Engineer: The target is a Typhavirus tail assembly chaperone, or possibly one domain of it: MITVEPGRAKDPAHVKSIWIHRPDHLPQLVGVLVKRVGTGDERTGWTIELTPQLQDRLTDQQKLHLKHVTGRFPNRTEGEHGAAVVVGMLLSWWMANQLPRNTFDDLETAVR

The starting nanobody, numbered sequentially rather than by an antibody scheme, is: EVQLVESGGGLVQAGGSLRLSCVASGIDVSRNLLAWYRQPPGNERDWVATIFRDTIDYADSVKGRFTVSRDNAKNTLYLQMNSLEPEDTATYYCWDNFNRIWGQGTLVTVSS

How does it sit?

Analyst: All structures and outcomes here are computed, not measured. The binder's CDR1 pairs R31 with target D56, while CDR2 lies against target H14, V34, R36 and E49. In CDR3, F98 rests on target G31, V32, T51 and P52. Framework residues meet the target's N-terminal loop. This design is our first reference.

Engineer: What about the binder mutations F52L and N99Q? F52 lies against target V34 and E49; N99 grazes target Q53 and E108.

Analyst: They are predicted to destabilize the complex severely. No reliable pose emerges. Leucine may cover the strands less well than a ring, but the mutations cannot be separated.

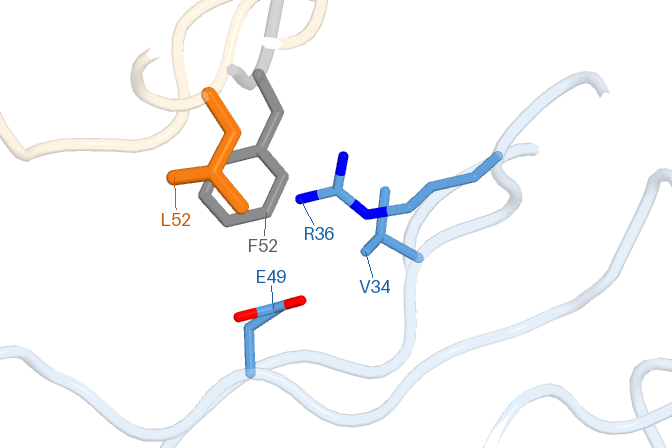
F52L near target V34, R36 and E49, with the old side chain gray, the new one orange and target residues blue. The close-ups each come from a single predicted structure, whose polar contacts are dashed; only those that persist from model to model count as bonds in the text.

Engineer: And N32I with D54Y? N32 brushes target P52, and D54 forms a salt bridge with target R36.

Analyst: This pair is expected to hurt badly. Its placement is uncertain, so blaming the removed charge or the added bulk is guesswork.

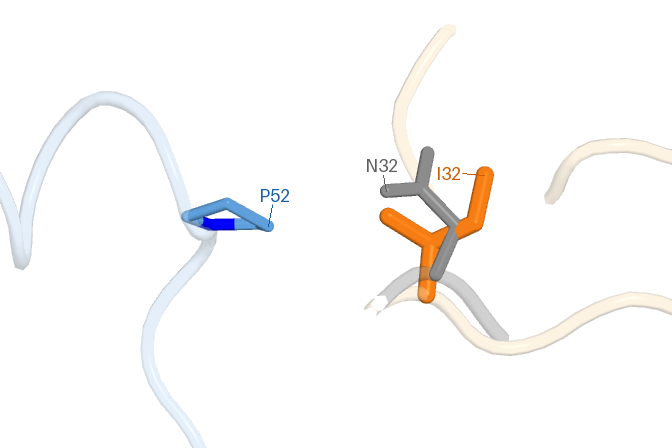
N32I overlaid on the reference pose beside target P52.

Engineer: Take R53D and F98H. R53 pairs with target E49 near R36, and F98 covers the target's V32 and P52 patch.

Analyst: Strong destabilization is predicted, with no dependable pose. Aspartate could repel E49, and histidine may be too polar for that patch.

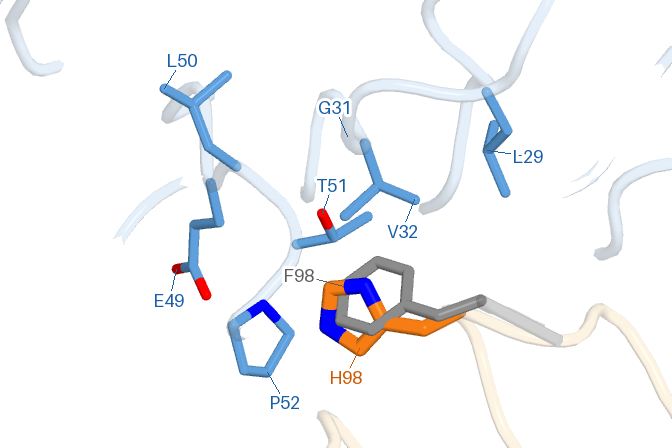
F98H near target G31, V32, T51 and P52.

Engineer: How about F98Y with R100Q? Besides F98's patch, this involves R100's salt bridge to target D11, hydrogen bond to S17 and contact with E108.

Analyst: The mutant is expected to hurt greatly. It finds no convincing position, perhaps through losing a charge or placing a hydroxyl on a nonpolar surface.

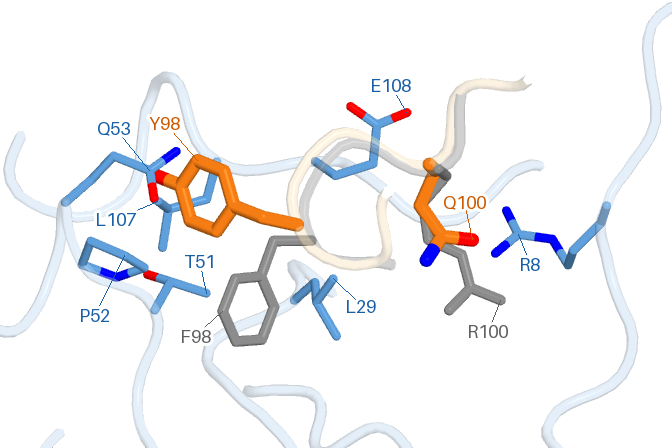
R100Q and F98Y overlaid on the reference pose near target R8, L29, P52 and E108.

Engineer: What of T55N and N97E? T55 hydrogen-bonds to target R36; N97 only skims target D11, V15, S17, L29 and V32.

Analyst: Together they are predicted to stabilize the complex, and become the reference. N55 rests on R36 and bonds to the backbone of target V37. E97 pairs with target R8, bonds to S17 and contacts V15 and V32, which binder L33 leaves. Either new polar anchor could explain the gain.

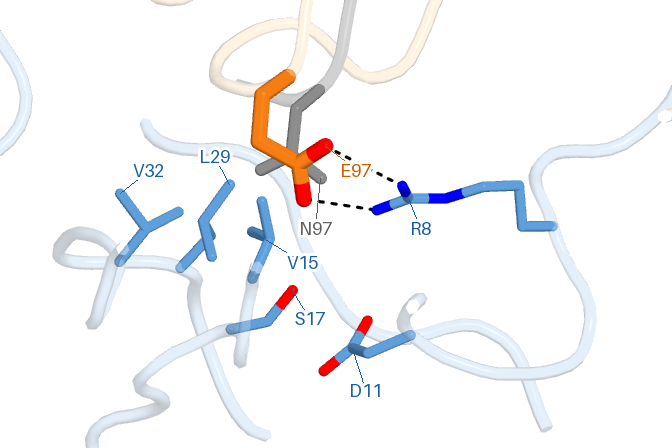
N97E among target R8, V15, S17 and V32.

Engineer: Next, F52V and F98Q. F52 now rests on target E49, and F98 holds its patch.

Analyst: These are expected to hurt heavily. No pose is trustworthy; removing both rings plausibly sacrifices too much packing.

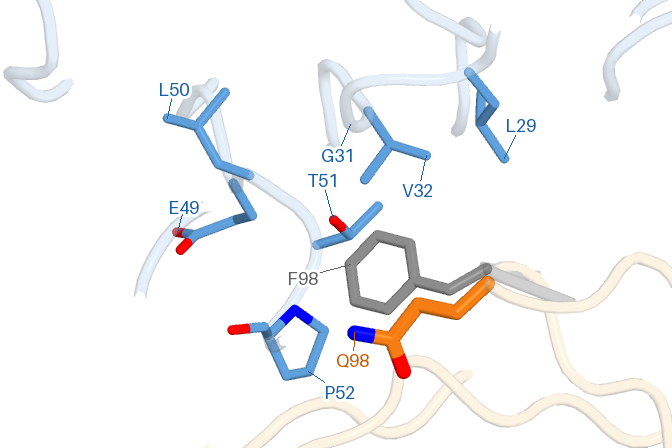
F98Q overlaid on the reference pose near target V32, T51 and P52.

Engineer: And R31I with F52K? R31 touches target P52 and pairs with D56, while F52 meets target E49.

Analyst: They are predicted to destabilize it sharply, leaving the pose unresolved. Isoleucine cannot form a salt bridge, and lysine could clash electrically with target R36.

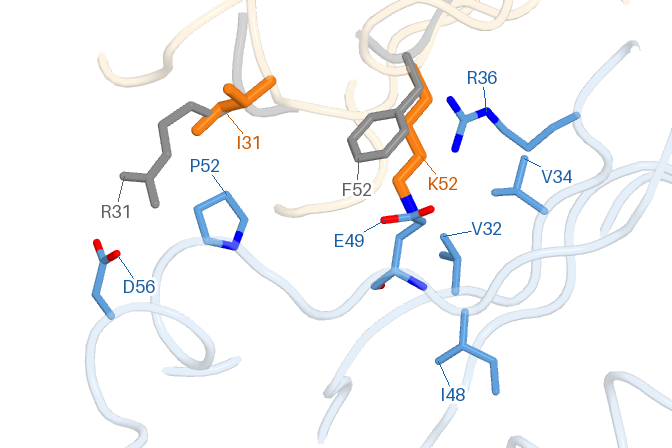
F52K and R31I overlaid on the reference pose near target R36, E49, P52 and D56.

Engineer: Consider F52W and R53T. Both old residues contact target E49, R53 through a salt bridge.

Analyst: Predicted stability is about unchanged, so the reference stays. W52 spreads over target V34, K35, R36 and E49, while T53 makes no lasting contact. The broader ring may offset the lost bridge.

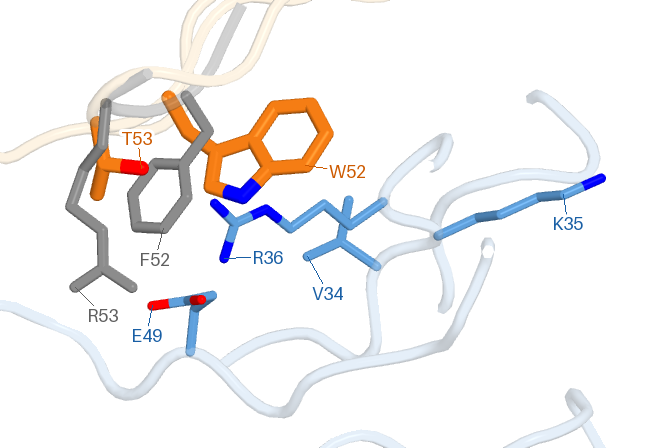
F52W and R53T by target V34, K35, R36 and E49.

Engineer: What about F52Y and F98Y, the rings on target E49 and the P52 patch?

Analyst: The pair is expected to hurt severely, with no credible pose. F98Y appears in both this and an earlier poor mutant, making its hydroxyl a suspect, though unproven.

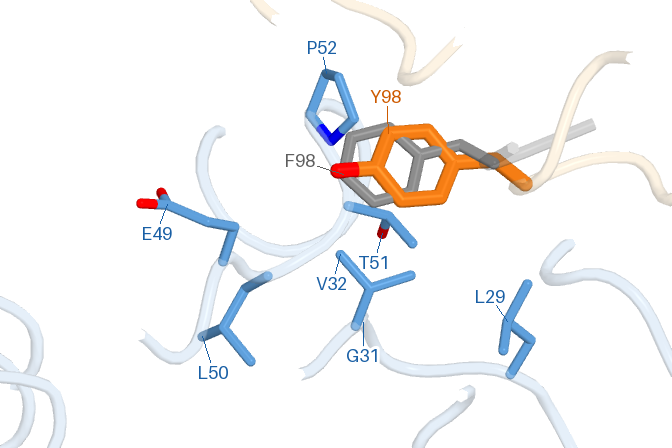
F98Y near target G31, V32, T51 and P52.

Engineer: Now N32Y and N99T. N32 hardly reaches target P52, and N99 hardly reaches Q53 and E108.

Analyst: This mutant is expected to help, and becomes the reference. Y32 lies on P52 and hydrogen-bonds to Q53; T99 only brushes E108. Binder F98 adds target L50, and R100 pairs with target E5. Aromatic rings suit proline, so Y32 is the likelier contributor.

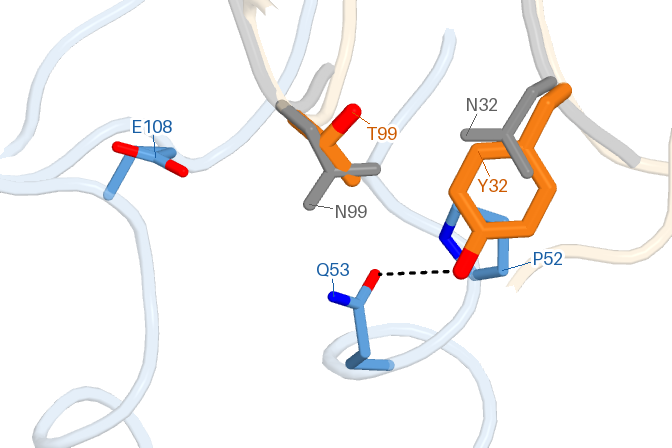
N32Y and N99T beside target P52, Q53 and E108.

Engineer: And Y32W with D57G? Y32 has those P52 and Q53 contacts, and D57 leans on target V37.

Analyst: They are predicted to destabilize the complex. W32 touches both residues but lacks the hydrogen bond. G57 loses contact, and binder N55 stops packing against V37. Those losses may outweigh binder D54 regaining its bridge to target R36.

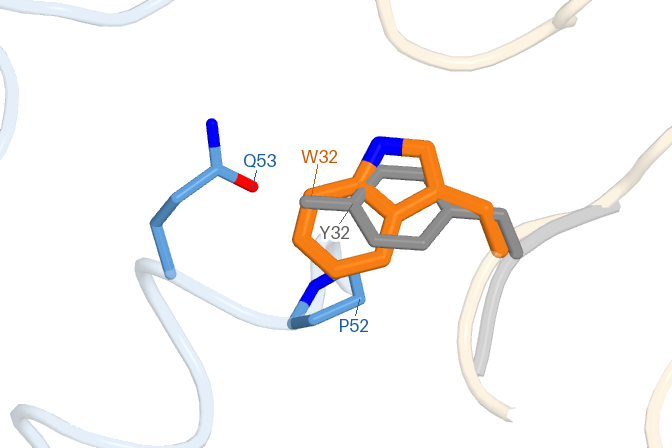
Y32W against target P52 and Q53.

Engineer: How do D57Y and R100I fare? D57 touches target V37; R100 pairs with target E5, bonds to S17 and lies along W19 and L29.

Analyst: A large loss of stability is predicted, without a settled pose. Isoleucine lacks arginine's reach and charge, though Y57 could also be responsible.

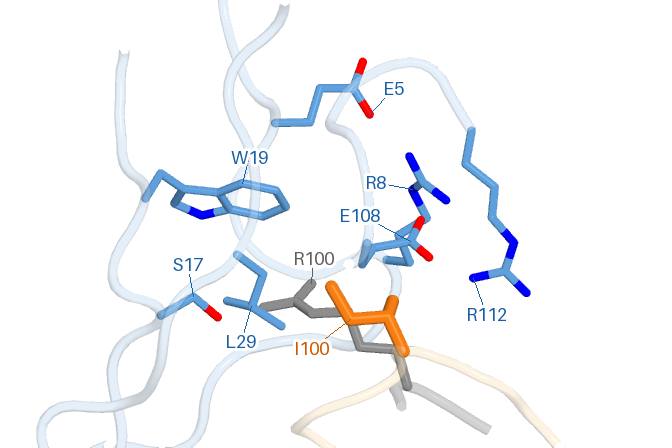
R100I near target E5, S17, W19 and L29.

Engineer: Then T50I and D54N? T50 touches and hydrogen-bonds to target H14, while D54 has no persistent contact in this reference.

Analyst: They are expected to hurt. I50 still touches H14 but cannot bond to it, the likeliest cost, since N54 remains disengaged.

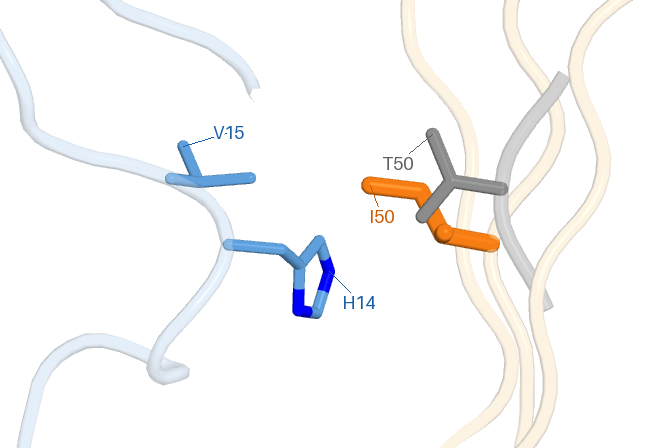
T50I beside target H14 and V15.

Engineer: What about R31K with R53G? R31 holds target P52 and D56; R53 now just grazes target E49.

Analyst: These are predicted to destabilize it greatly. K31 loses the bridge and only skims P52, G53 makes no steady contact, and binder N55 and D57 leave target V37. Positive charge alone may not suffice at 31, or glycine may loosen CDR2.

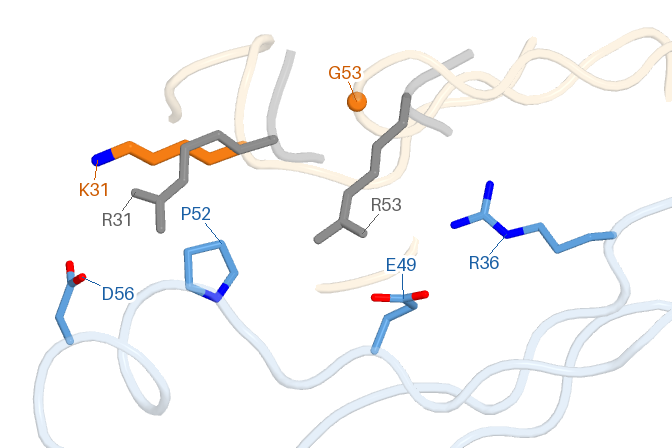
R31K and R53G near target R36, E49, P52 and D56.

Engineer: And R31Y with F98W? R31 pairs with target D56, and F98 spans target G31, V32 and E49 through P52.

Analyst: The mutant is expected to hurt badly, and cannot be placed reliably. Tyrosine removes the charge, and tryptophan may overfill the patch.

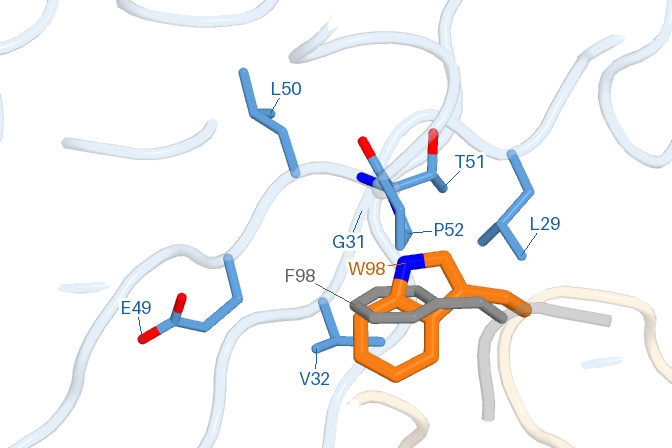
F98W near target G31, V32, L50 and P52.

Engineer: Take F52N and E97I. F52 rests on target E49; E97 pairs with target R8 and touches V15.

Analyst: Major destabilization is predicted. The pose shifts: N52 bonds to E49 and I97 contacts target V15 and V32, but the R8 bridge and binder N55's hold on target V37 disappear. The new contacts apparently cannot replace those anchors and the ring.

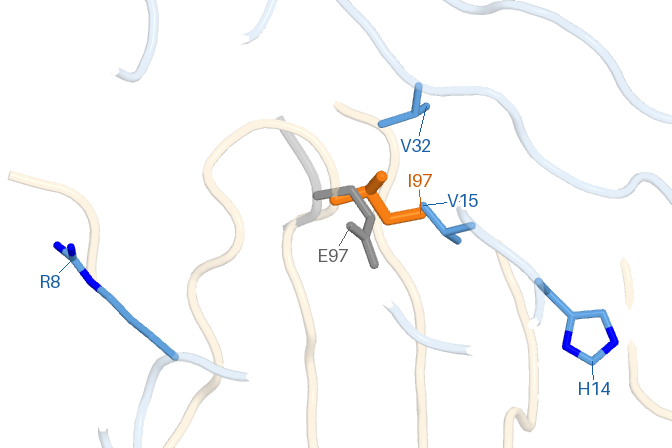
E97I near target R8, H14, V15 and V32.

Engineer: What of D28P and I56M? D28 has no steady target contact, and I56 brushes target V37.

Analyst: They are predicted to stabilize the complex, and are kept. P28 stays clear of the target and M56 still only grazes V37, so contacts do not explain it. Proline might stiffen CDR1.

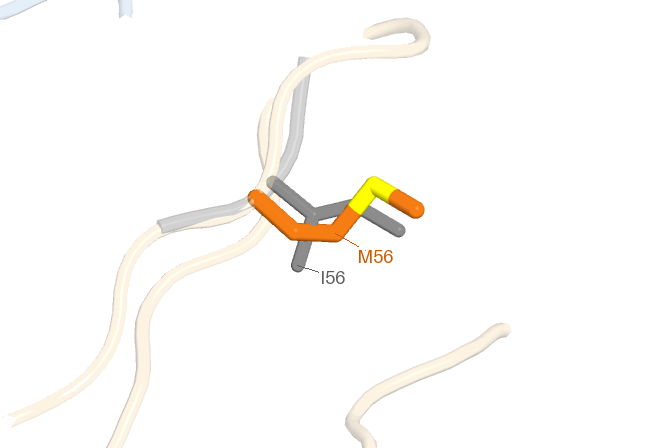
I56M, with no target residue close enough to be drawn.

Engineer: Which design is best overall?

Analyst: That last mutant, carrying D28P, N32Y, T55N, I56M, N97E and N99T. It is predicted to be far better than the start, though its interface is only moderately certain.

Its sequence is: EVQLVESGGGLVQAGGSLRLSCVASGIPVSRYLLAWYRQPPGNERDWVATIFRDNMDYADSVKGRFTVSRDNAKNTLYLQMNSLEPEDTATYYCWDEFTRIWGQGTLVTVSS

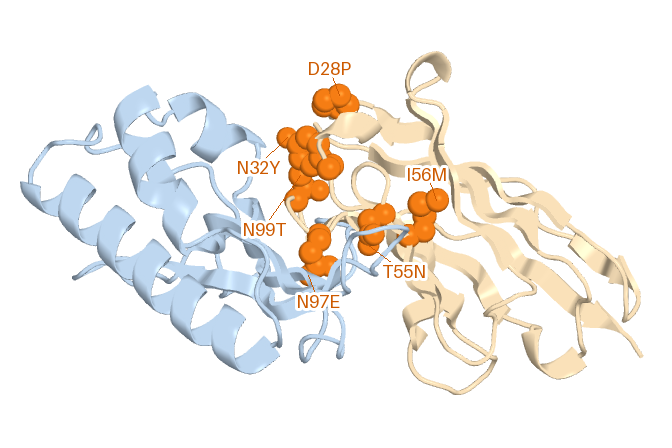
The final complex, target pale blue and binder pale orange, with side chains that differ from the start as orange spheres.

Engineer: What does this target want from a binder?

Analyst: Since mutations come in pairs, individual roles remain inferences. The predictions favor binder F98 on the target's G31, V32 and L50 to P52 patch, with Y32 also against P52. Position 52 suits phenylalanine over target R36 and E49, or tryptophan when paired with T53.

Around that packing, they favor R31 facing target D56, E97 facing R8, and R100 reaching S17, W19 and L29. Small polar side chains fit at binder 50 and 55, bonding to target H14 and the V37 backbone.

They argue against replacing binder F98, even with another aromatic, or exchanging the arginines at 31 and 100. Non-aromatic residues at 52, isoleucine in place of the polar anchors at 50 and 97, and glycine at 53 or 57 also look best avoided.